The target is an ArnR1-like winged helix-turn-helix domain from an archaeal protein. The site of interest spans the end of a helix, the short loop and β-strand that follow it, and the face of a second helix nearby. The binder is a nanobody of 122 residues, numbered sequentially along the chain rather than by an antibody convention. All structures are computed, as is every verdict on whether a substitution strengthens, weakens or preserves binding; none is measured.

Target sequence: MKESEYRSKMRIIFDILDTIDEEGEAKITTILYRANLSYDRLKRYLNELMGAGLVKEETDRKGRKLFYLTGNGRKMLNELRKVISLADAFGLRV

Starting nanobody: QVQLQESGGGLVQAGGSLRLSCAASGNTSNIFAMGWYRQAPGKEREFVASIHKDGITVYADSVKGRFTISRDNAKNTVYLQMNSLKPEDTAVYYCAVYTEIGGFLLLGNAYWGQGTQVTVSS

The two are predicted to dock like this:
């Protein structure tokens, strides 16, 4: 299921960054599956994240695109974790 | 409030070069990243290159080795040097800046320019 529920942009960005962080170097297929997004939507989010300097892309020797977090990407992920954790504590949907 | 003015677009033959500029004005003290996106007819806007206030650069794979982003901090201006241009680089190029508030990226905003046309003929 590529898109199961309405999620805030904040939660979607968290899911993407968290997936990349867990993988170290993430394939787009892994991000698609773990973040439950359509390819077009994921591509738009990744473009925004790279423009803000939170994510980098590289092409490996086999031509596969890999994504990883920059230092600012990890900073944003940590900020999001705190906000989402606080929202959960108050029963607020993010 | 940040206002952006792009310049440097135009028509160029394949293999040629262009240099884009984007000047930021207004409340520029909180800008942590500046960059370029592009949108070809009938396509979604795509990332091209960005530069952080700490000097770290990020490039789309399609432009690595051909495009170079740089910044003049005194002028709050970002530049995109585009070499070895191809017809598929034809697009409107948009400048974007990203701000932070109190050191928090989550609280910041993105601001966009009006765009400058780049056309690469074969």
């Amino acid at each position: 299921m590529k898109e199961s529920e309405y999620r805030s942009k904040m939660r979607i960005i968290f899911d993407i960054l968290d997936t990349i962080d867990e993988e170290g170097e993430a394939k787009i297929t892994t991000i698609l599956y773990r973040a439950n997004l359509s390819y077009d939507r994921l591509k738009r989010y990744l473009n925004e994240l790279m423009g803000a300097g939170l994510v980098k892309e590289e092409t490996d020797r086999k031509g596969r695109k890999l994504f990883y977090l920059t230092g600012n990407g990890r900073k944003m992920l940590n900020e999001l974790r705190k906000v989402i954790s606080l929202a959960d504590a108050f029963g607020l949907r993010v | 409030q940040v206002q952006l003015q792009e310049s440097g677009g135009g028509l160029v033959q394949a293999g040629g070069s262009l240099r884009l500029s984007c000047a930021a004005s207004g409340n520029t003290s909180n800008i942590f990243a500046m960059g370029w996106y592009r949108q070809a007819p009938g396509k979604e806007r795509e990332f091209v290159a960005s530069i952080h206030k700490d000097g770290i650069t990020v490039y789309a794979d399609s432009v690595k080795g051909r495009f170079t982003i740089s910044r003049d901090n005194a002028k709050n201006t970002v530049y995109l040097q585009m070499n070895s241009l191809k017809p598929e680089d034809t697009a409107v190029y948009y400048c974007a800046v990203y701000t932070e508030i109190g050191g928090f990226l989550l609280l910041g905003n993105a601001y966009w320019g009006q765009g400058t046309q780049v056309t690469v003929s074969s």

In the starting model, the nanobody's framework residues Tyr37 and Phe47 cover the target's helix end around Asn47, Met50 and Gly51. CDR2 lies beside the loop and strand, and CDR3 reaches the second helix around Met76, Glu79 and Leu80. Each trial alters the current lead, the best design so far, and is compared with it.

The first trial, Y98I in CDR3, is predicted to diminish binding sharply. Tyr98 rests against the target's Gly51 and Ala52, whose minimal side chains let a ring lie close to the helix. With isoleucine the complex cannot be modelled reliably, so the cause is uncertain, although a short, branched side chain may lack the reach needed here.

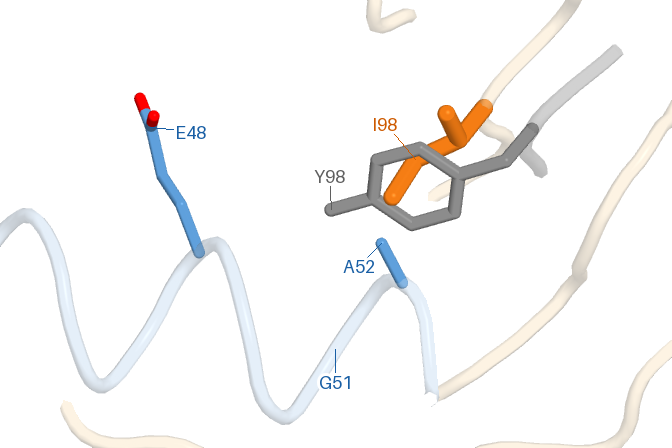
Y98I beside target Glu48, Gly51 and Ala52, with the old side chain gray, the new one orange and the target's residues blue. Each close-up shows one of several predicted models, with close polar atoms joined by dashes; the text counts only contacts that most of the models share.

Y59N, in CDR2, is predicted to be tolerated. Tyrosine and asparagine alike only graze the target's Glu57, so the ring has little interaction to lose. The starting design remains the current lead.

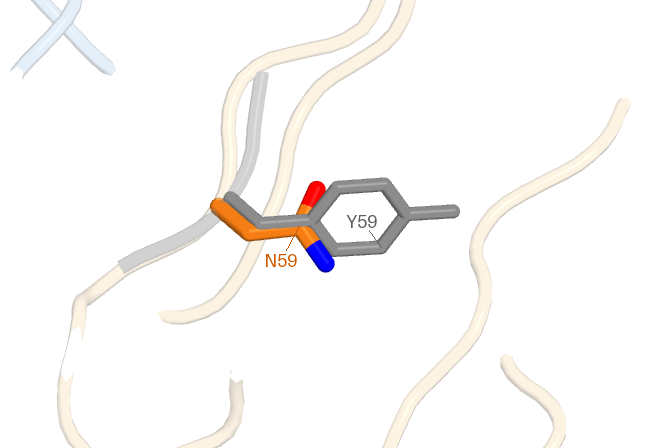
Y59N, with no target residue close enough to be drawn.

With Y98R, computed binding stays about level. Arginine keeps the contact with target Ala52, although both it and the nanobody's Tyr37 lose touch with Gly51. Its long chain and flat, polar tip may stand in for tyrosine, but the substitution is not carried forward.

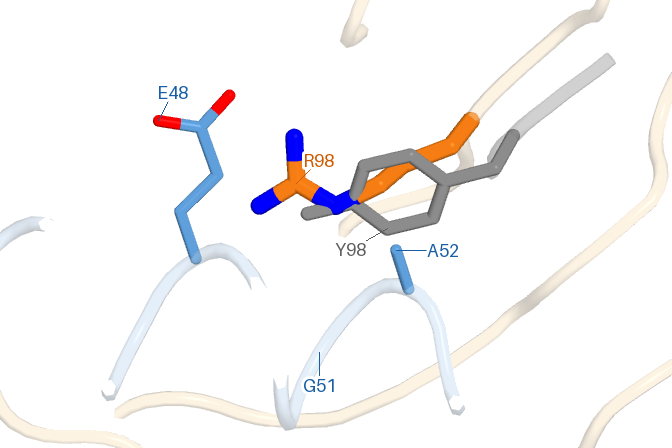
Y98R with target Glu48, Gly51 and Ala52.

S50M, in CDR2, is computed to be strongly unfavorable. Ser50 donates a hydrogen bond to the backbone of target Met50 and sits against Gly51. The variant yields no trustworthy arrangement of the two proteins. Methionine cannot replace the hydroxyl's bond and is probably too large for a position so close to the target's main chain.

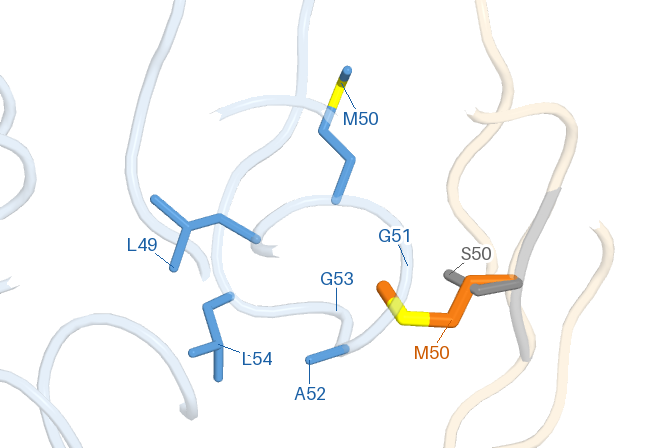
S50M laid onto the earlier design's pose, with target residues Leu49 through Leu54.

The CDR3 substitution G103L leaves predicted binding essentially unchanged. A backbone hydrogen bond from Gly103 to target Lys75 gives way to nonpolar contacts between leucine and target Met76 and Leu80. Meanwhile, the nanobody's Glu44 loses its salt bridge to Arg44, and its Phe104 leaves Glu79. Gains and losses appear to cancel, and glycine stays.

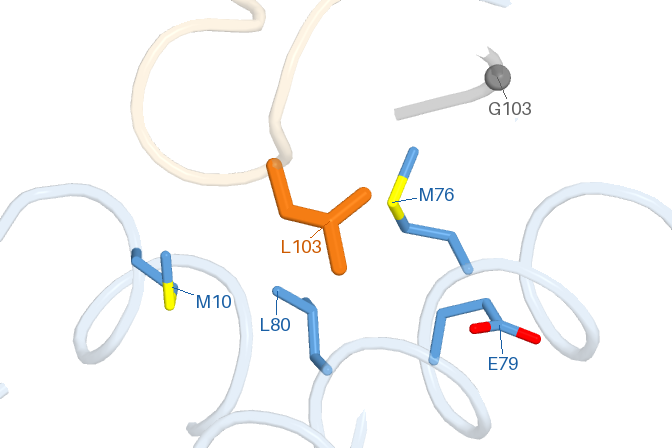
G103L, with the old binder laid onto the new pose, near target Met10, Met76, Glu79 and Leu80.

V58P is predicted to impair binding severely. Val58, in CDR2, leans on Lys56 of the target's strand, whereas the proline variant has no dependable placement. Proline removes a backbone NH and restricts the chain's geometry, which could distort this stretch of the nanobody.

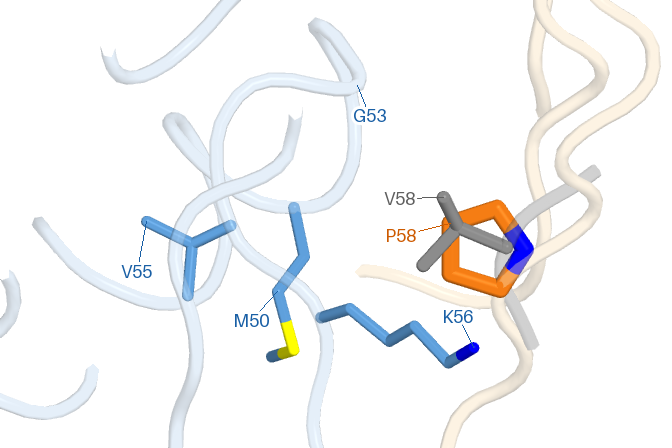
V58P with target Met50, Gly53, Val55 and Lys56.

Computed binding goes down steeply with Y98F. Phenylalanine retains the ring that meets target Gly51 and Ala52, yet no convincing complex emerges. Since arginine is tolerated and isoleucine is not, the position may need a long side chain with a polar end. The acidic target residue Glu48 is nearby, but the contacts show no bond that would confirm this explanation.

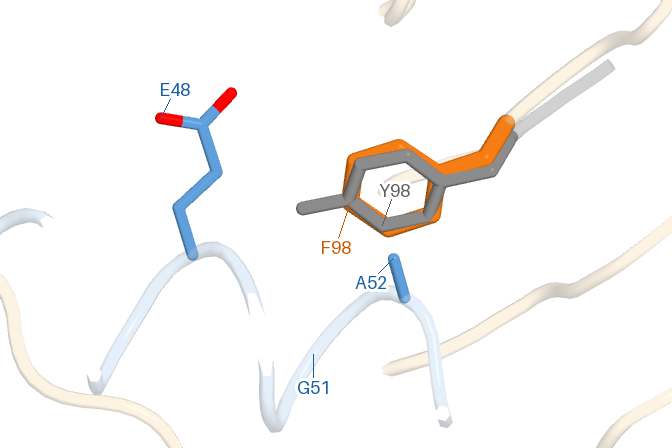
Y98F with target Glu48, Gly51 and Ala52.

D54L, in CDR2, is predicted to be highly damaging. Asp54 only brushes the target's Asn72, so its contacts do not explain why the leucine variant cannot be placed with confidence. The aspartate may help shape the CDR2 turn, a common role for this residue.

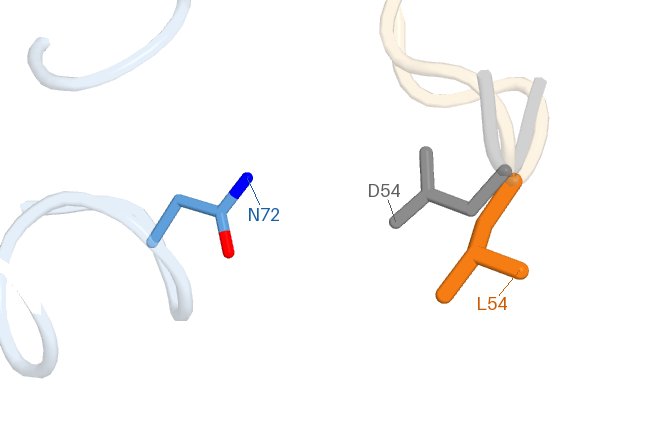
D54L beside target Asn72.

I56L, also in CDR2, is predicted to boost binding. Ile56 has no consistent partner on the target, whereas leucine settles against Thr70. The nanobody's Asp61 also gains a contact with target Glu58. Moving the branch point one carbon outward seems to bring the same nonpolar bulk within reach of the surface. This variant becomes the current lead.

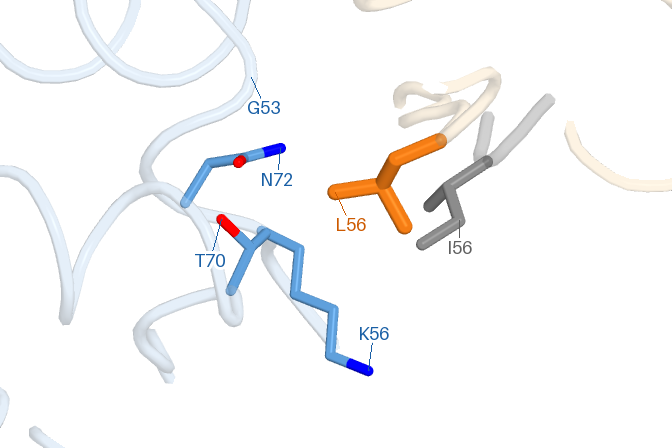
I56L with target Gly53, Lys56, Thr70 and Asn72.

For F104K, in CDR3, computed binding drops a long way. In the current lead, Phe104 lies against Met76 and Glu79 of the target's second helix. Lysine might be expected to pair with the glutamate, but the model finds no reliable binding mode. A flexible, charged chain is probably a poor replacement for a ring on this partly hydrophobic face.

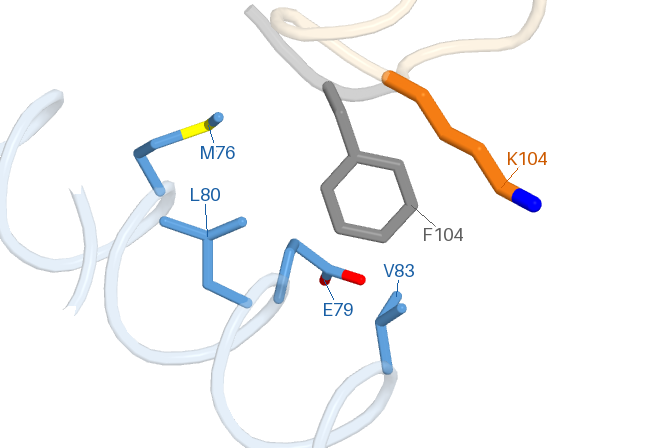
F104K laid onto the earlier design's pose, with target Met76, Glu79, Leu80 and Val83.

F104L is computed to be neutral. Leucine gives up the ring's contacts with target Met76 and Glu79 and makes only a glancing approach to Leu80. Set beside the lysine result, this suggests that nonpolar character matters more here than any particular contact. Phenylalanine is retained.

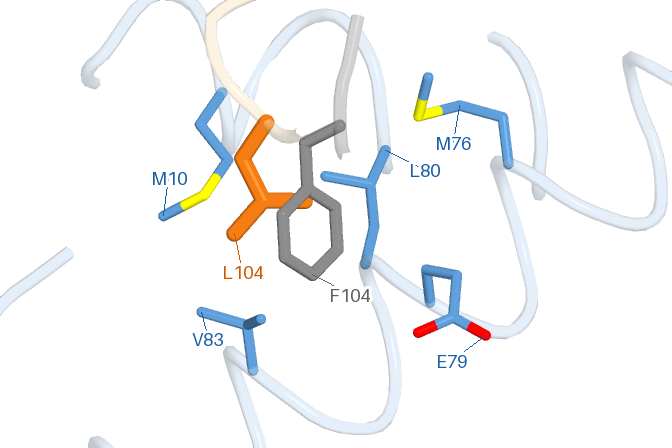
F104L with target Met10, Met76, Glu79, Leu80 and Val83.

In CDR1, F32Y makes no appreciable difference to predicted binding. Either ring rests on the target's Ala52, and the added hydroxyl finds no partner on the target. The current lead is unchanged.

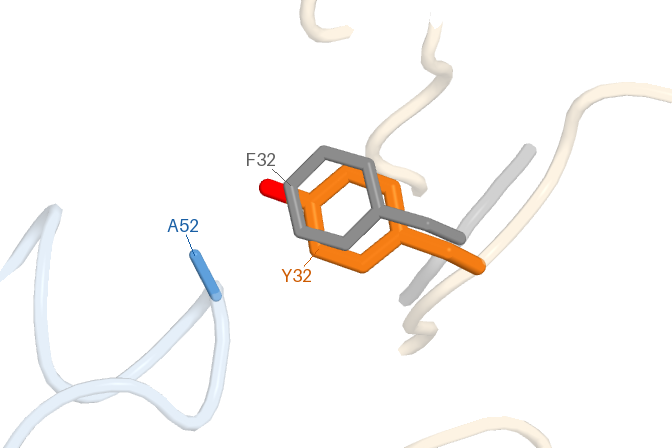
F32Y beside target Ala52.

L105V, in CDR3, is computed to be favorable. Leu105 presses on target Leu54 and Met76, while the shorter valine touches these and Ala52 only lightly. Around it, the nanobody's Phe32 shifts from Ala52 to Leu54 and Tyr98 gains a contact with Glu48, although Asp54 loses a hydrogen bond it had formed with Asn72. Valine's own contacts do not account for the gain, which may come from giving neighboring side chains room to settle. The current lead now carries I56L/L105V.

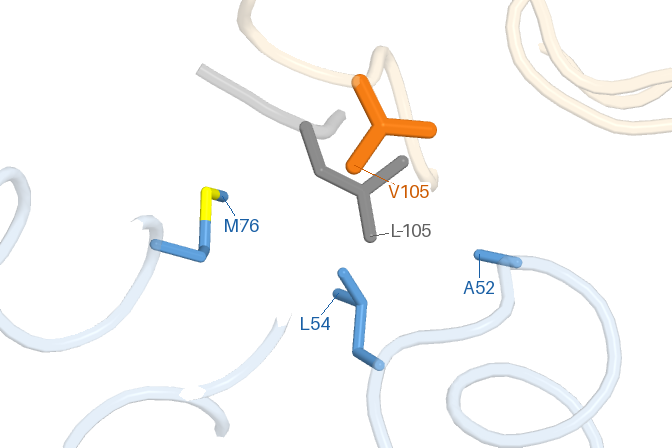
L105V with target Ala52, Leu54 and Met76.

The CDR2 substitution H52V is predicted to improve binding greatly. His52 lies against target Asn72 and hydrogen-bonds to it, whereas valine fits against Gly53 in the target's loop. The nanobody's Asp54 regains its bond to Asn72, Ser50 adds one to the backbone of Gly51, and Phe104 picks up Leu80, while Phe32 lets go of Leu54.

A compact side chain probably lets CDR2 sit more snugly on the glycine-containing loop. Giving up a hydrogen bond can pay when a neighbor takes over the partner and the fit improves. The substitution joins the current lead.

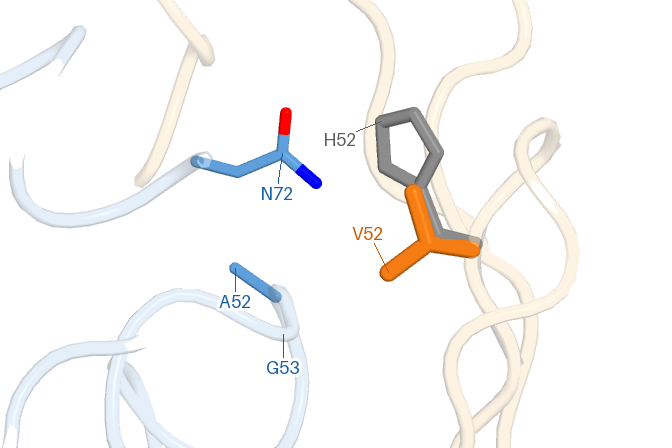
H52V with target Ala52, Gly53 and Asn72.

F32I is computed to be very unfavorable. Phe32 now lies against target Asn72, while isoleucine makes no lasting contact with the target. The losses spread: the nanobody's Tyr37 parts from Gly51, Val52 from Gly53 and Leu107 from Ile13. Given the earlier tolerance of tyrosine, an aromatic ring here appears to support the seating of the wider interface.

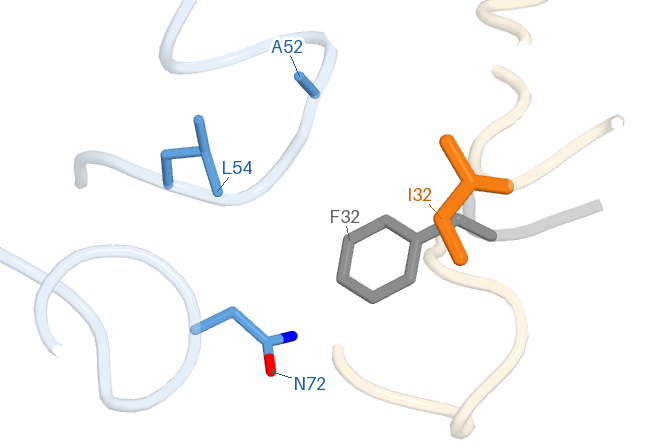
F32I with target Ala52, Leu54 and Asn72.

Tried on the present lead, F104K is predicted to diminish binding. Phe104 now spans target Glu79, Leu80 and Val83. Lysine stays against Glu79 and forms a salt bridge with it, but abandons the two hydrophobic residues. An exposed ion pair, even with a new contact between the nanobody's Val105 and target Leu54, apparently cannot repay the lost nonpolar burial.

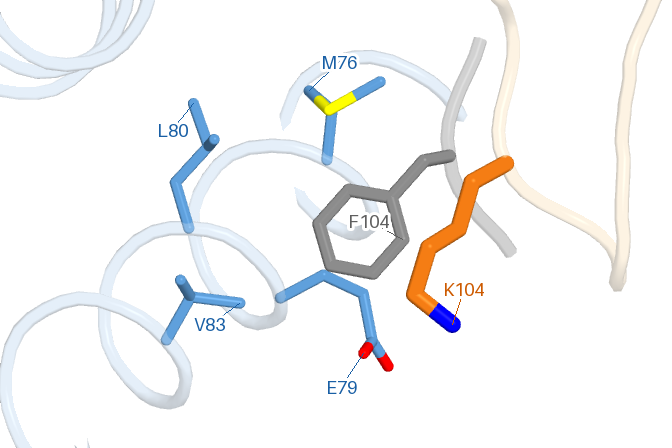
F104K with target Met76, Glu79, Leu80 and Val83.

F104L, on the same lead, is predicted to be tolerated. Leucine keeps target Glu79 and Leu80 and trades Val83 for Met76. It covers much the same hydrophobic patch as phenylalanine, which remains in place.

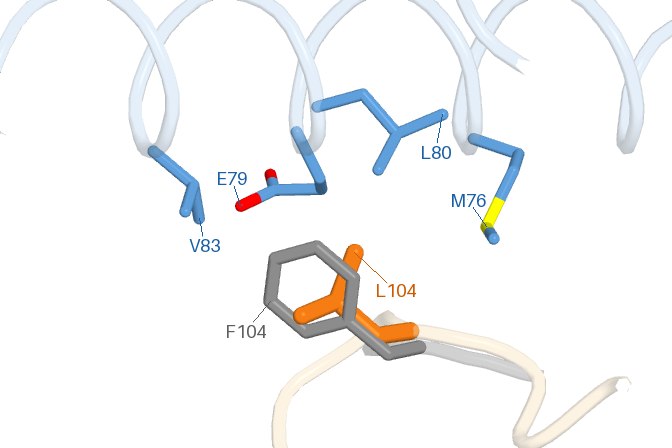
F104L with target Met76, Glu79, Leu80 and Val83.

When D54L is made in this background, computed binding falls drastically. Asp54 now hydrogen-bonds to target Asn72, which a leucine side chain cannot do, and the variant has no credible modelled complex. Because the substitution was also damaging when that contact was marginal, the aspartate probably contributes more than this one bond, perhaps by stabilizing its loop.

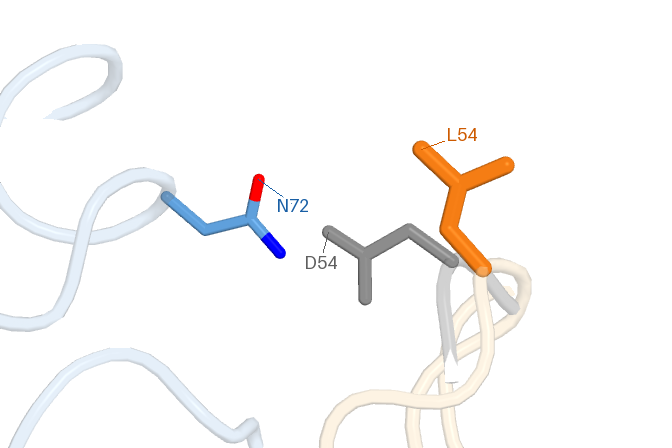
D54L beside target Asn72.

V58F is predicted to impair binding. Val58 sits against target Met50 and Lys56. Phenylalanine keeps Lys56 but leaves Met50 for Gly53 and Thr70, while the nanobody's Val52 loses Gly53 and its Leu56 loses both Lys56 and Thr70. New contacts elsewhere, a backbone hydrogen bond from Phe47 to target Asn47 and Val105 against target Leu54, do not compensate. The ring seems to displace two well-placed neighbors, so valine stays.

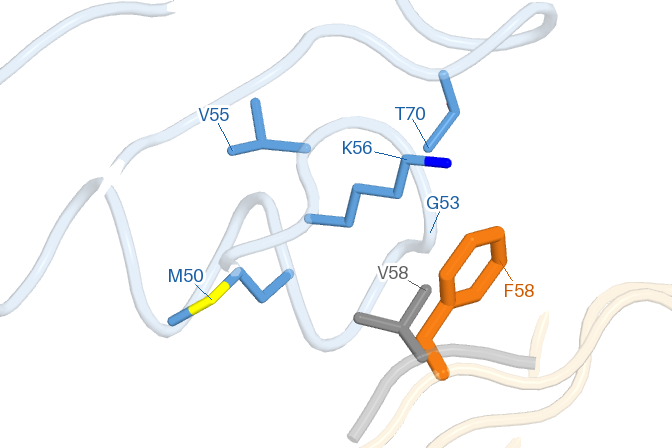
V58F with target Met50, Gly53, Val55, Lys56 and Thr70.

The best design overall carries H52V/I56L/L105V. It is predicted to bind far better than the starting nanobody, and its interface is modelled with confidence.

Final nanobody: QVQLQESGGGLVQAGGSLRLSCAASGNTSNIFAMGWYRQAPGKEREFVASIVKDGLTVYADSVKGRFTISRDNAKNTVYLQMNSLKPEDTAVYYCAVYTEIGGFVLLGNAYWGQGTQVTVSS

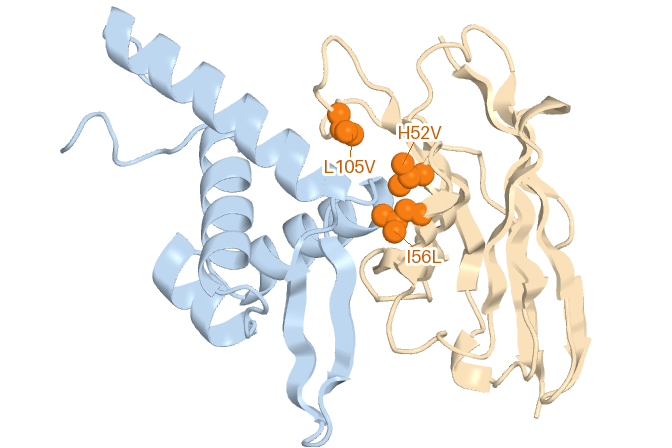
The final complex, with the target pale blue, the binder pale orange and the side chains that differ from the start as orange spheres.

Against this target, the predictions favor a close fit over the helix end and loop from Asn47 to Gly53, where small residues leave the backbone accessible. The nanobody covers this area with Tyr37, Phe47 and Tyr98, and its small Ser50 hydrogen-bonds to the main chain. Position 98 accepts tyrosine or arginine, long side chains with polar ends. In CDR2, the preferred set is a compact valine at 52 against target Gly53, aspartate at 54 facing Asn72, leucine at 56 reaching Thr70, and valine at 58 beside Met50 and Lys56. The framework's Glu44, Asp61 and Lys64 add polar contacts, though their importance is untested.

On the target's second helix, the predictions favor phenylalanine or leucine at binder position 104 to cover the patch around Leu80, and valine over leucine at 105 next to Met76. Position 32 does best with an aromatic ring. They argue against added bulk at binder positions 50 and 58, proline at 58, purely nonpolar replacements at 54 and 98, and trading hydrophobic contact at 104 for a salt bridge to the target's Glu79.